The target was a D-alanyl-D-alanine dipeptidase from Bacteroidota: MKLWLSLIFLVVIPVGCKNTSSEIYGKEESSSPAIEVKQLVADYDTSEWTELIQLDSSIILDIKYATEDNFVGEKMYDCGRCFLRPEAARAVKRAQEILRQKNYSLLMFDCYRPKPFQQRLWDKVPDPRYVTPPEKGSMHNRGLAVDLTLVDAEGHMVDMGTAYDYFGERAYQTFTDLPDQVLKHRKLLNETMDQVGFKPIRTEWWHFSLRGLDYEIADMVWPCP

The starting design was a helical minibinder of 92 residues: NLPAALERYRRTRDEMLDAADQYMEDNDFEDDLDSPEAREGDDGFAAVAQIIPHAKEQGTTGTNPAFLALMQAVDDHNDALAERRAARRRAQ

Computed backbone of the complex, before any changes:
């Protein structure tokens, strides 16, 4: 006679336990099992990295290195995901909040660039005048730089005066022979990014790097579905 | 078509880089590999970005044959970028 079978059946039919665990998980936000389960199933180290869309899903991604639409003309990433160091991701989220109040949003062209992909660029053009040596690294390789633009309330990219990856002075921060509308857009992006702790680069209106932090060059490569 | 647009893009990139090399050789100019732009890690733009102010300082932007060739190669590459993006949209 197996009375323990009834006990095992109550335990093995853990409808109450599984359902109770799910119900418990929904009680408090900070202790929510859904939040903890999401973090536990993350396919990257959440202590080192923040995936931007997990922090704010309203940010639009157009990760150019996940397509042929980039400087080398070849797909480099297996899929378009945007990672940043935690401080940089939080700063971008603050920028998004400021911009939304003005009926704009961010669109990301690039974020963290893994060192193995910097090596691929170098292997195609092994010239330090044109490609940063992988051992020297870039602010993108440290998870501290972003390439980005503004979108309007309809989700269309605004006029910034040149396309992303444009070569020449029209893309420079100091170039002002542009329509007033373009100057307004560049000023909005620059002031917003400055307010949240990013600095521009002279030669690219789209590029910003977070001030005051020093992270190592990283080789983390994210999985793709 | 997209394959032809991709080939033109790669060719004009290589021609632009070759034209920058020719300018540096002809004018005994070497870019600063430790500039703020180079440290940021966008060296392809940083190298060309140093040639422009160098030619302006020399007062030769209208007359230096290698500089004029570089500016034409830059224009050709930017046109190829636009064509590749248009061809990619048509192929989708």

The site consisted mostly of target loops. Binder helix 1 ran past target F71, R129 and Y130, while helix 2 met target I201 and R202. Helix 3 placed binder F45 among target D165, F167, E204 and W206, and helix 4 reached target D69, Y166 and F167.

All structures and outcomes here came from computed predictions, with no affinity measured. Each design was built on, and compared with, the best one up to that point, called the reference.

A47V with N78Y was strongly disfavored by the calculation. Binder A47, in helix 3, had rested against target R129, while N78, in helix 4, had touched target Y166 and hydrogen-bonded to the backbone of F167. The variant could not be placed reliably on the target. Both side chains grew, so crowding was plausible, but neither change could be blamed alone.

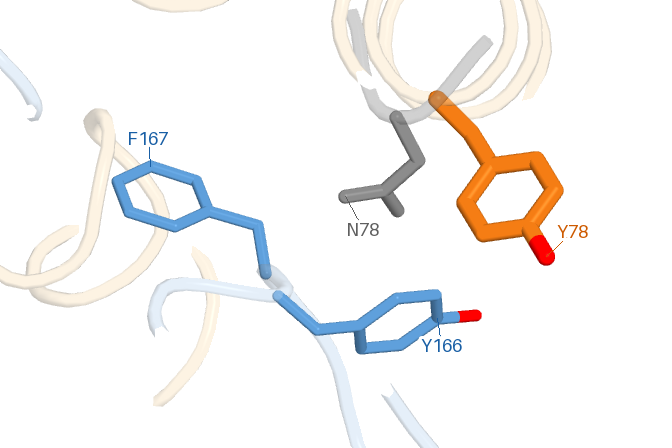
N78Y laid onto the reference pose, with the old side chain in gray, the new one in orange and target Y166 and F167 in blue. These views use one predicted model apiece and draw its polar contacts as dashes; the text counts only contacts that most of the models share.

I52V, in helix 3, was predicted to be highly deleterious. Isoleucine had packed against target E169, whereas valine, one carbon shorter, only grazed E169 and Y172. Binder F45 also lost its packing against target D165, suggesting that the longer side chain helped seat the helix.

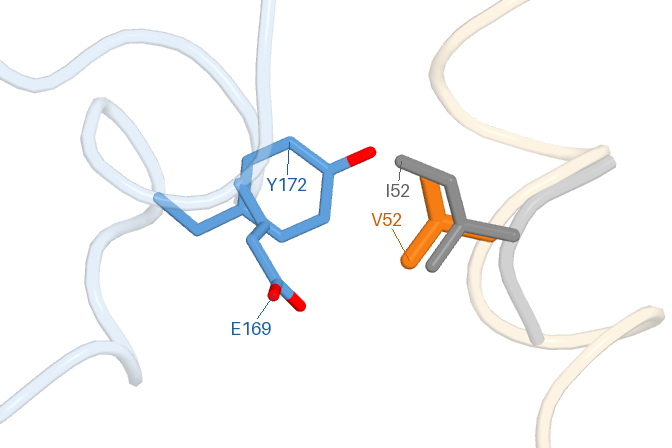
I52V beside target E169 and Y172.

D43S, at the start of helix 3, was predicted to be neutral and was not kept. Aspartate had contacted target V131 and hydrogen-bonded to the side chain and backbone of T132. Serine gave up the side-chain bond but added one to the backbone of target P128, along with packing against Y130, apparently an even trade.

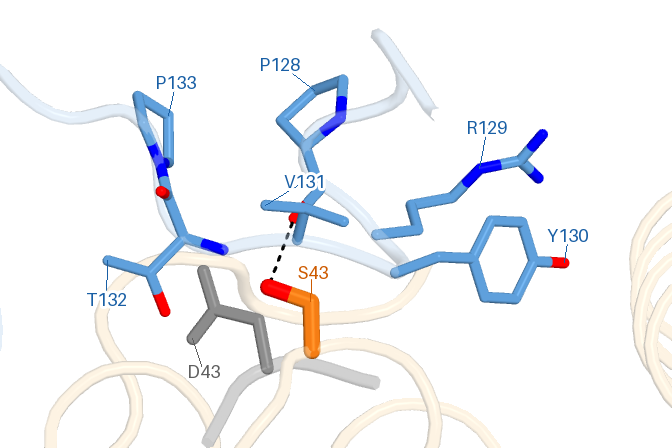
D43S against the target segment from P128 to P133.

The calculation heavily disfavored M24D with E37W. Binder M24, in helix 1, had leaned on target R129, and E37, in helix 2, had touched target I201 and formed a salt bridge with R202. No dependable model of the new complex emerged. Lost packing, lost charge pairing or the bulk of tryptophan could each have contributed.

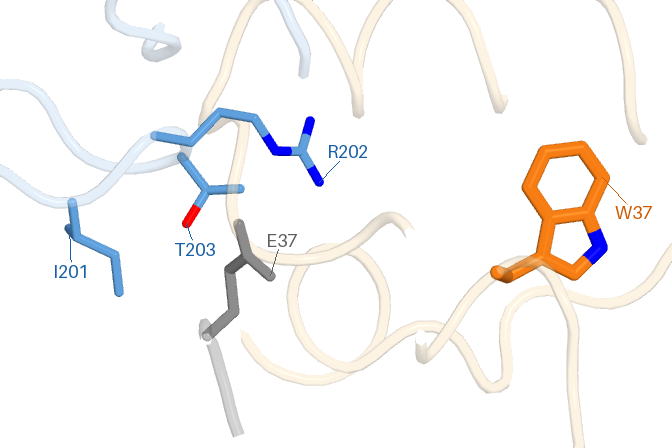
E37W superimposed on the reference pose near target I201, R202 and T203.

P53D, in helix 3, was predicted to be beneficial and became the reference. Proline had made no persistent target contact, while aspartate formed a salt bridge with target R202. Binder E40 also exchanged a hydrogen bond to target H207 for a salt bridge with K199. Better charge matching with this basic patch probably accounted for the gain.

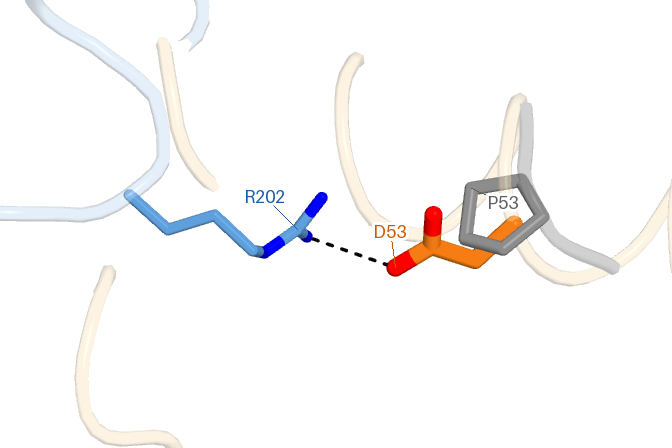
P53D with target R202.

R85Y, in helix 4, came out neutral in the calculation and was set aside. Arginine had formed a salt bridge with target D69 and a hydrogen bond to the Y164 backbone, but sat near the positive K64. Tyrosine simply packed against K64, and binder R84 gained a hydrogen bond to the target D69 backbone. That bond and relief from repulsion may have offset the losses.

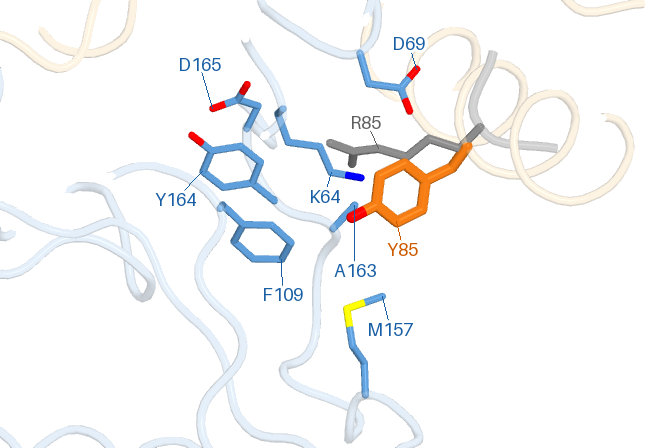
R85Y among target residues including K64, D69 and Y164.

D21V, in helix 1, was also predicted to be neutral, so aspartate stayed. It had paired with target R129 and hydrogen-bonded to Y130 while lying near the negative D127. Valine merely brushed R129. Removing an attraction and a repulsion together probably left the balance much the same.

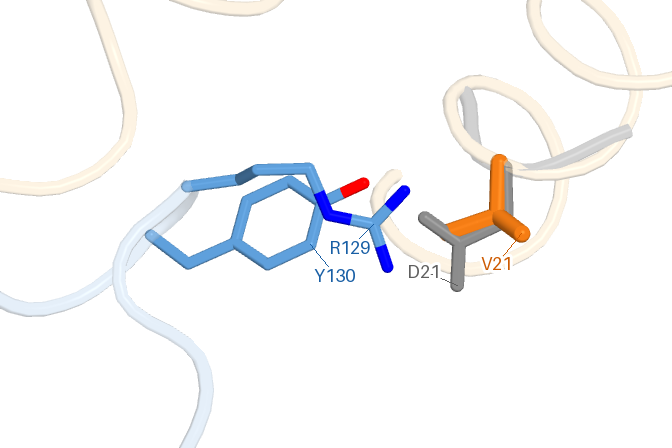
D21V near target R129 and Y130.

F45Y, in helix 3, was predicted to be severely deleterious. Phenylalanine had nestled among target D165, F167, E204 and W206, but tyrosine held no lasting contact with the target. Binder Y9 and E40 lost contacts as well. The pocket may have had no room for a hydroxyl at the tip of the ring.

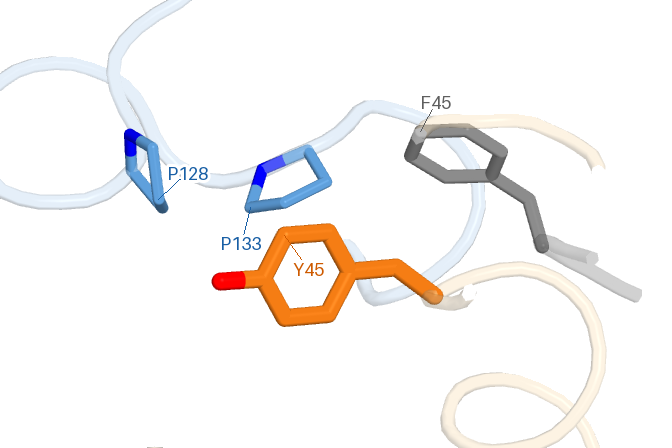
F45Y near target P128 and P133, with the old binder laid onto the new pose.

F45H was favored by the calculation and was carried forward with P53D. Histidine preserved the packing against target D165, F167, E204 and W206 and added a hydrogen bond to D165. Elsewhere, binder A49 came against target Y172, while binder D43 lost its links to target R113 and Q118. A compact polar ring seemed to suit a pocket that was both aromatic and acidic.

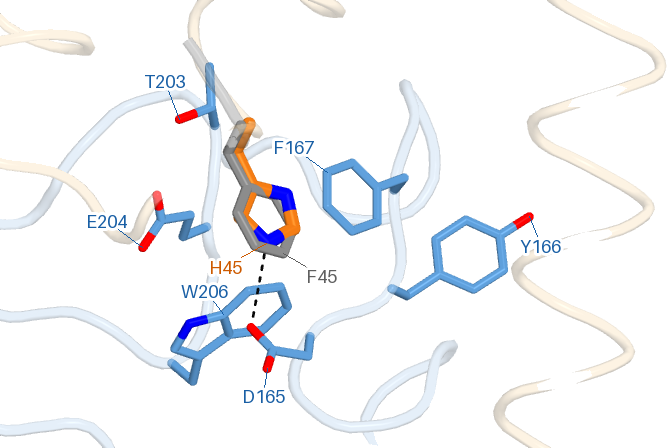
F45H surrounded by target D165, F167, E204 and W206.

D43P with R84F was predicted to be beneficial, and both changes entered the reference. Binder D43 by then touched only target F71, whereas proline lay along target R129, Y130, V131 and T132. In helix 4, binder R84 had formed a salt bridge with target D69 and hydrogen bonds to the backbones of E68 and N70; phenylalanine instead packed against E68 and D69.

The backbone of binder A49 gained a hydrogen bond to target Y172, although other contacts disappeared, including the backbone bond between binder G44 and target Y130. Proline often fits the first turn of a helix and may have steadied this one, but the two contributions could not be separated.

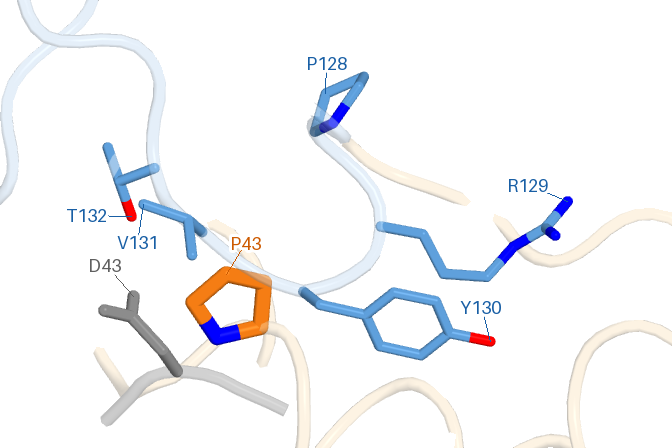
D43P along target P128 to T132, with the old binder overlaid on the new pose.

D42R with A47D was strongly disfavored in the prediction. Binder D42, in the loop before helix 3, had hydrogen-bonded through its backbone to target E204 despite lying near the negative D165. Binder A47 had packed against target R129 and Y130. Although both new charges looked complementary to their neighbors, the variant had no reliable placement. Limited space may have outweighed charge at either position.

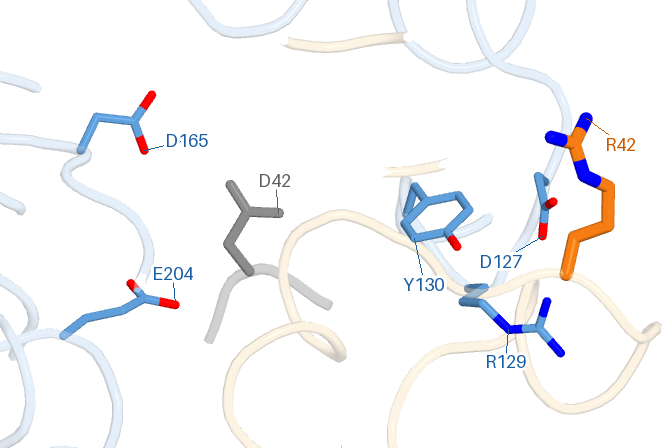
D42R laid onto the reference pose, with target D127, R129, Y130, D165 and E204.

For E40G, in helix 2, the prediction was neutral, and glutamate was retained. Glycine lost the salt bridge with target K199 but kept the backbone hydrogen bond to H207, which required no side chain. The salt bridge apparently added little in this setting.

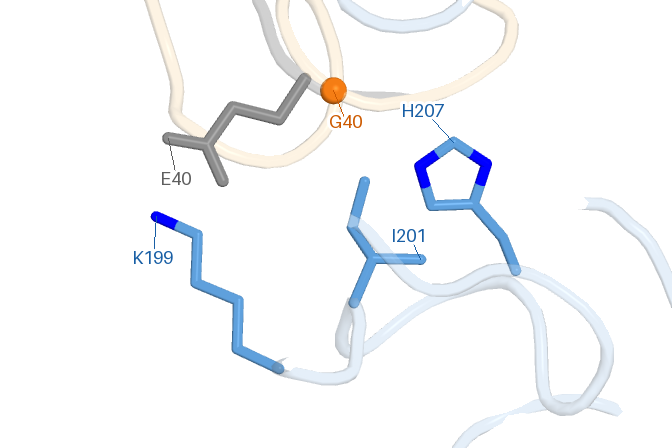
E40G beside target K199, I201 and H207.

D21Y was predicted to make no appreciable difference and was not adopted. Tyrosine replaced the salt bridge to target R129 with packing, and the repulsion from D127 with a hydrogen bond. However, binder positions 17, 20, 21 and 47 all lost contacts with target Y130, which may have canceled any benefit.

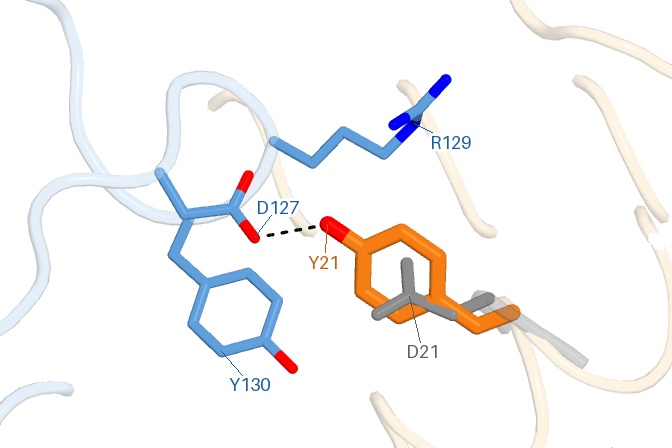
D21Y with target D127, R129 and Y130.

A20L with R85H was predicted to be deleterious. In helix 1, leucine touched target Y130 as alanine had. Histidine at binder position 85 replaced the salt bridge to target D69 with a hydrogen bond and no longer reached the Y164 backbone. Binder D31 also lost its salt bridge with target R129, and the hydrogen bond from binder H45 moved from the side chain of target D165 to its backbone. Either change could have caused these shifts.

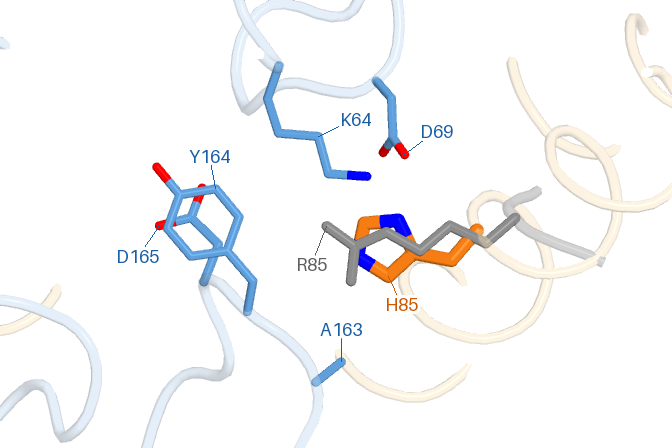
R85H near target K64, D69 and A163 to D165.

Y9F, in helix 1, was neutral by the calculation, leaving the reference as it was. Removing the hydroxyl eliminated a hydrogen bond to the backbone of target N70, but the ring still lay against that residue. Binder A49 also lost its bond to target Y172. Neither bond appeared essential.

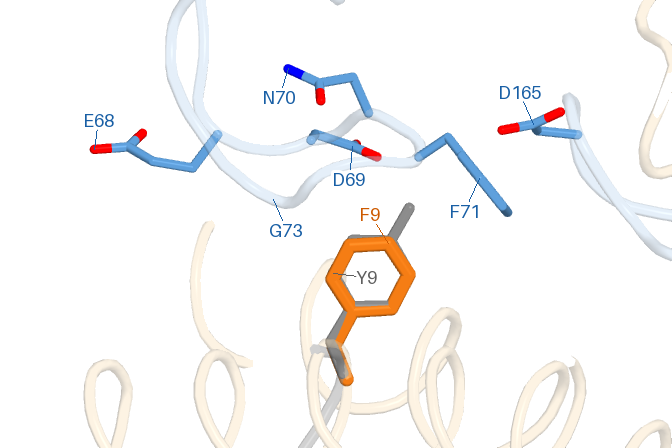
Y9F beside target E68 to F71, G73 and D165.

The calculation likewise rated L17V, in helix 1, as neutral, and leucine stayed. It had contacted target F71 and Y130, whereas valine reached only Y130. Binder A20, D21 and A47 also stopped packing against that tyrosine. The contacts did not explain why these losses were tolerated.

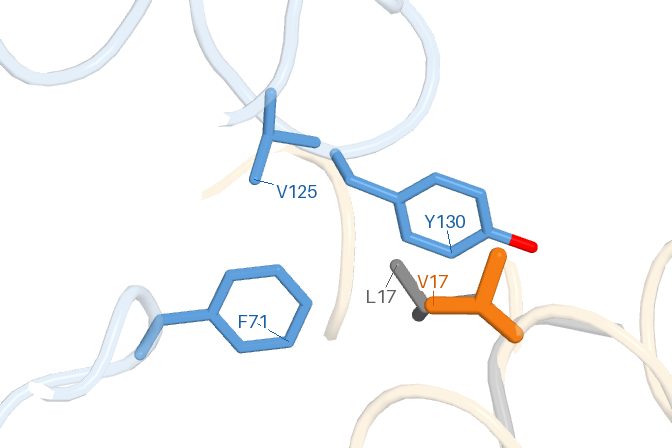
L17V among target F71, V125 and Y130.

D31E with F84Y was predicted to be neutral and was not carried forward. At binder loop position 31, glutamate still touched target R129 but lacked the salt bridge that aspartate had made. Tyrosine at binder position 84 covered target E68 and D69 as phenylalanine had, so the preserved packing may have been enough.

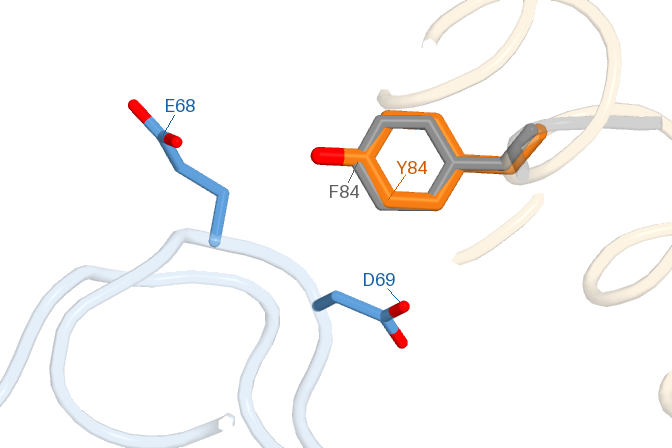
F84Y against target E68 and D69.

The best design overall carried D43P, F45H, P53D and R84F, and the calculation strongly favored it over the start, with a confidently predicted interface. Its sequence was: NLPAALERYRRTRDEMLDAADQYMEDNDFEDDLDSPEAREGDPGHAAVAQIIDHAKEQGTTGTNPAFLALMQAVDDHNDALAEFRAARRRAQ

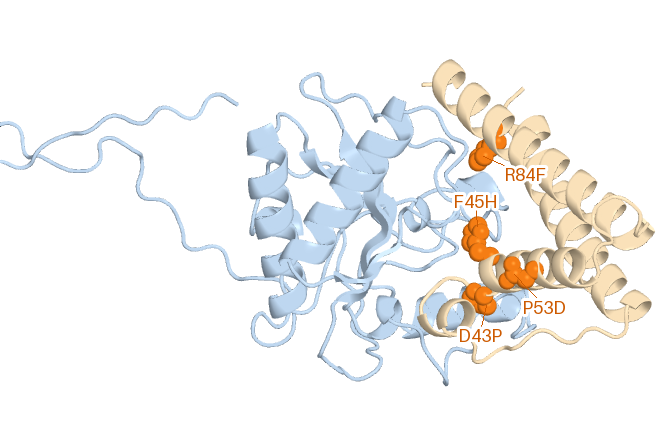
The final complex, with the target in pale blue, the binder in pale orange and the side chains that differ from the start as orange spheres.

For this target, the predictions favored an interface built around binder helix 3. Position 45 did best with histidine, a small ring able to hydrogen-bond in the pocket of target D165, F167, E204 and W206. Binder position 52 preferred isoleucine to valine against target E169, and position 53 benefited from an acidic side chain facing target R202. Binder P43 along target R129 to T132 and binder F84 against target E68 and D69 were favored as a pair. Binder positions 9, 17, 21 and 40 were more forgiving of the changes tried.

The predictions argued against tyrosine at binder position 45 and against shortening position 52. They also disfavored, though only in paired changes, enlarging the alanines at 20 and 47 or disturbing M24, E37, D42 and N78; R85 tolerated tyrosine alone but fared worse as histidine alongside A20L. Matching the target's charges was therefore not enough in these models, where even a methyl or hydroxyl group on helix 3 could make a large difference.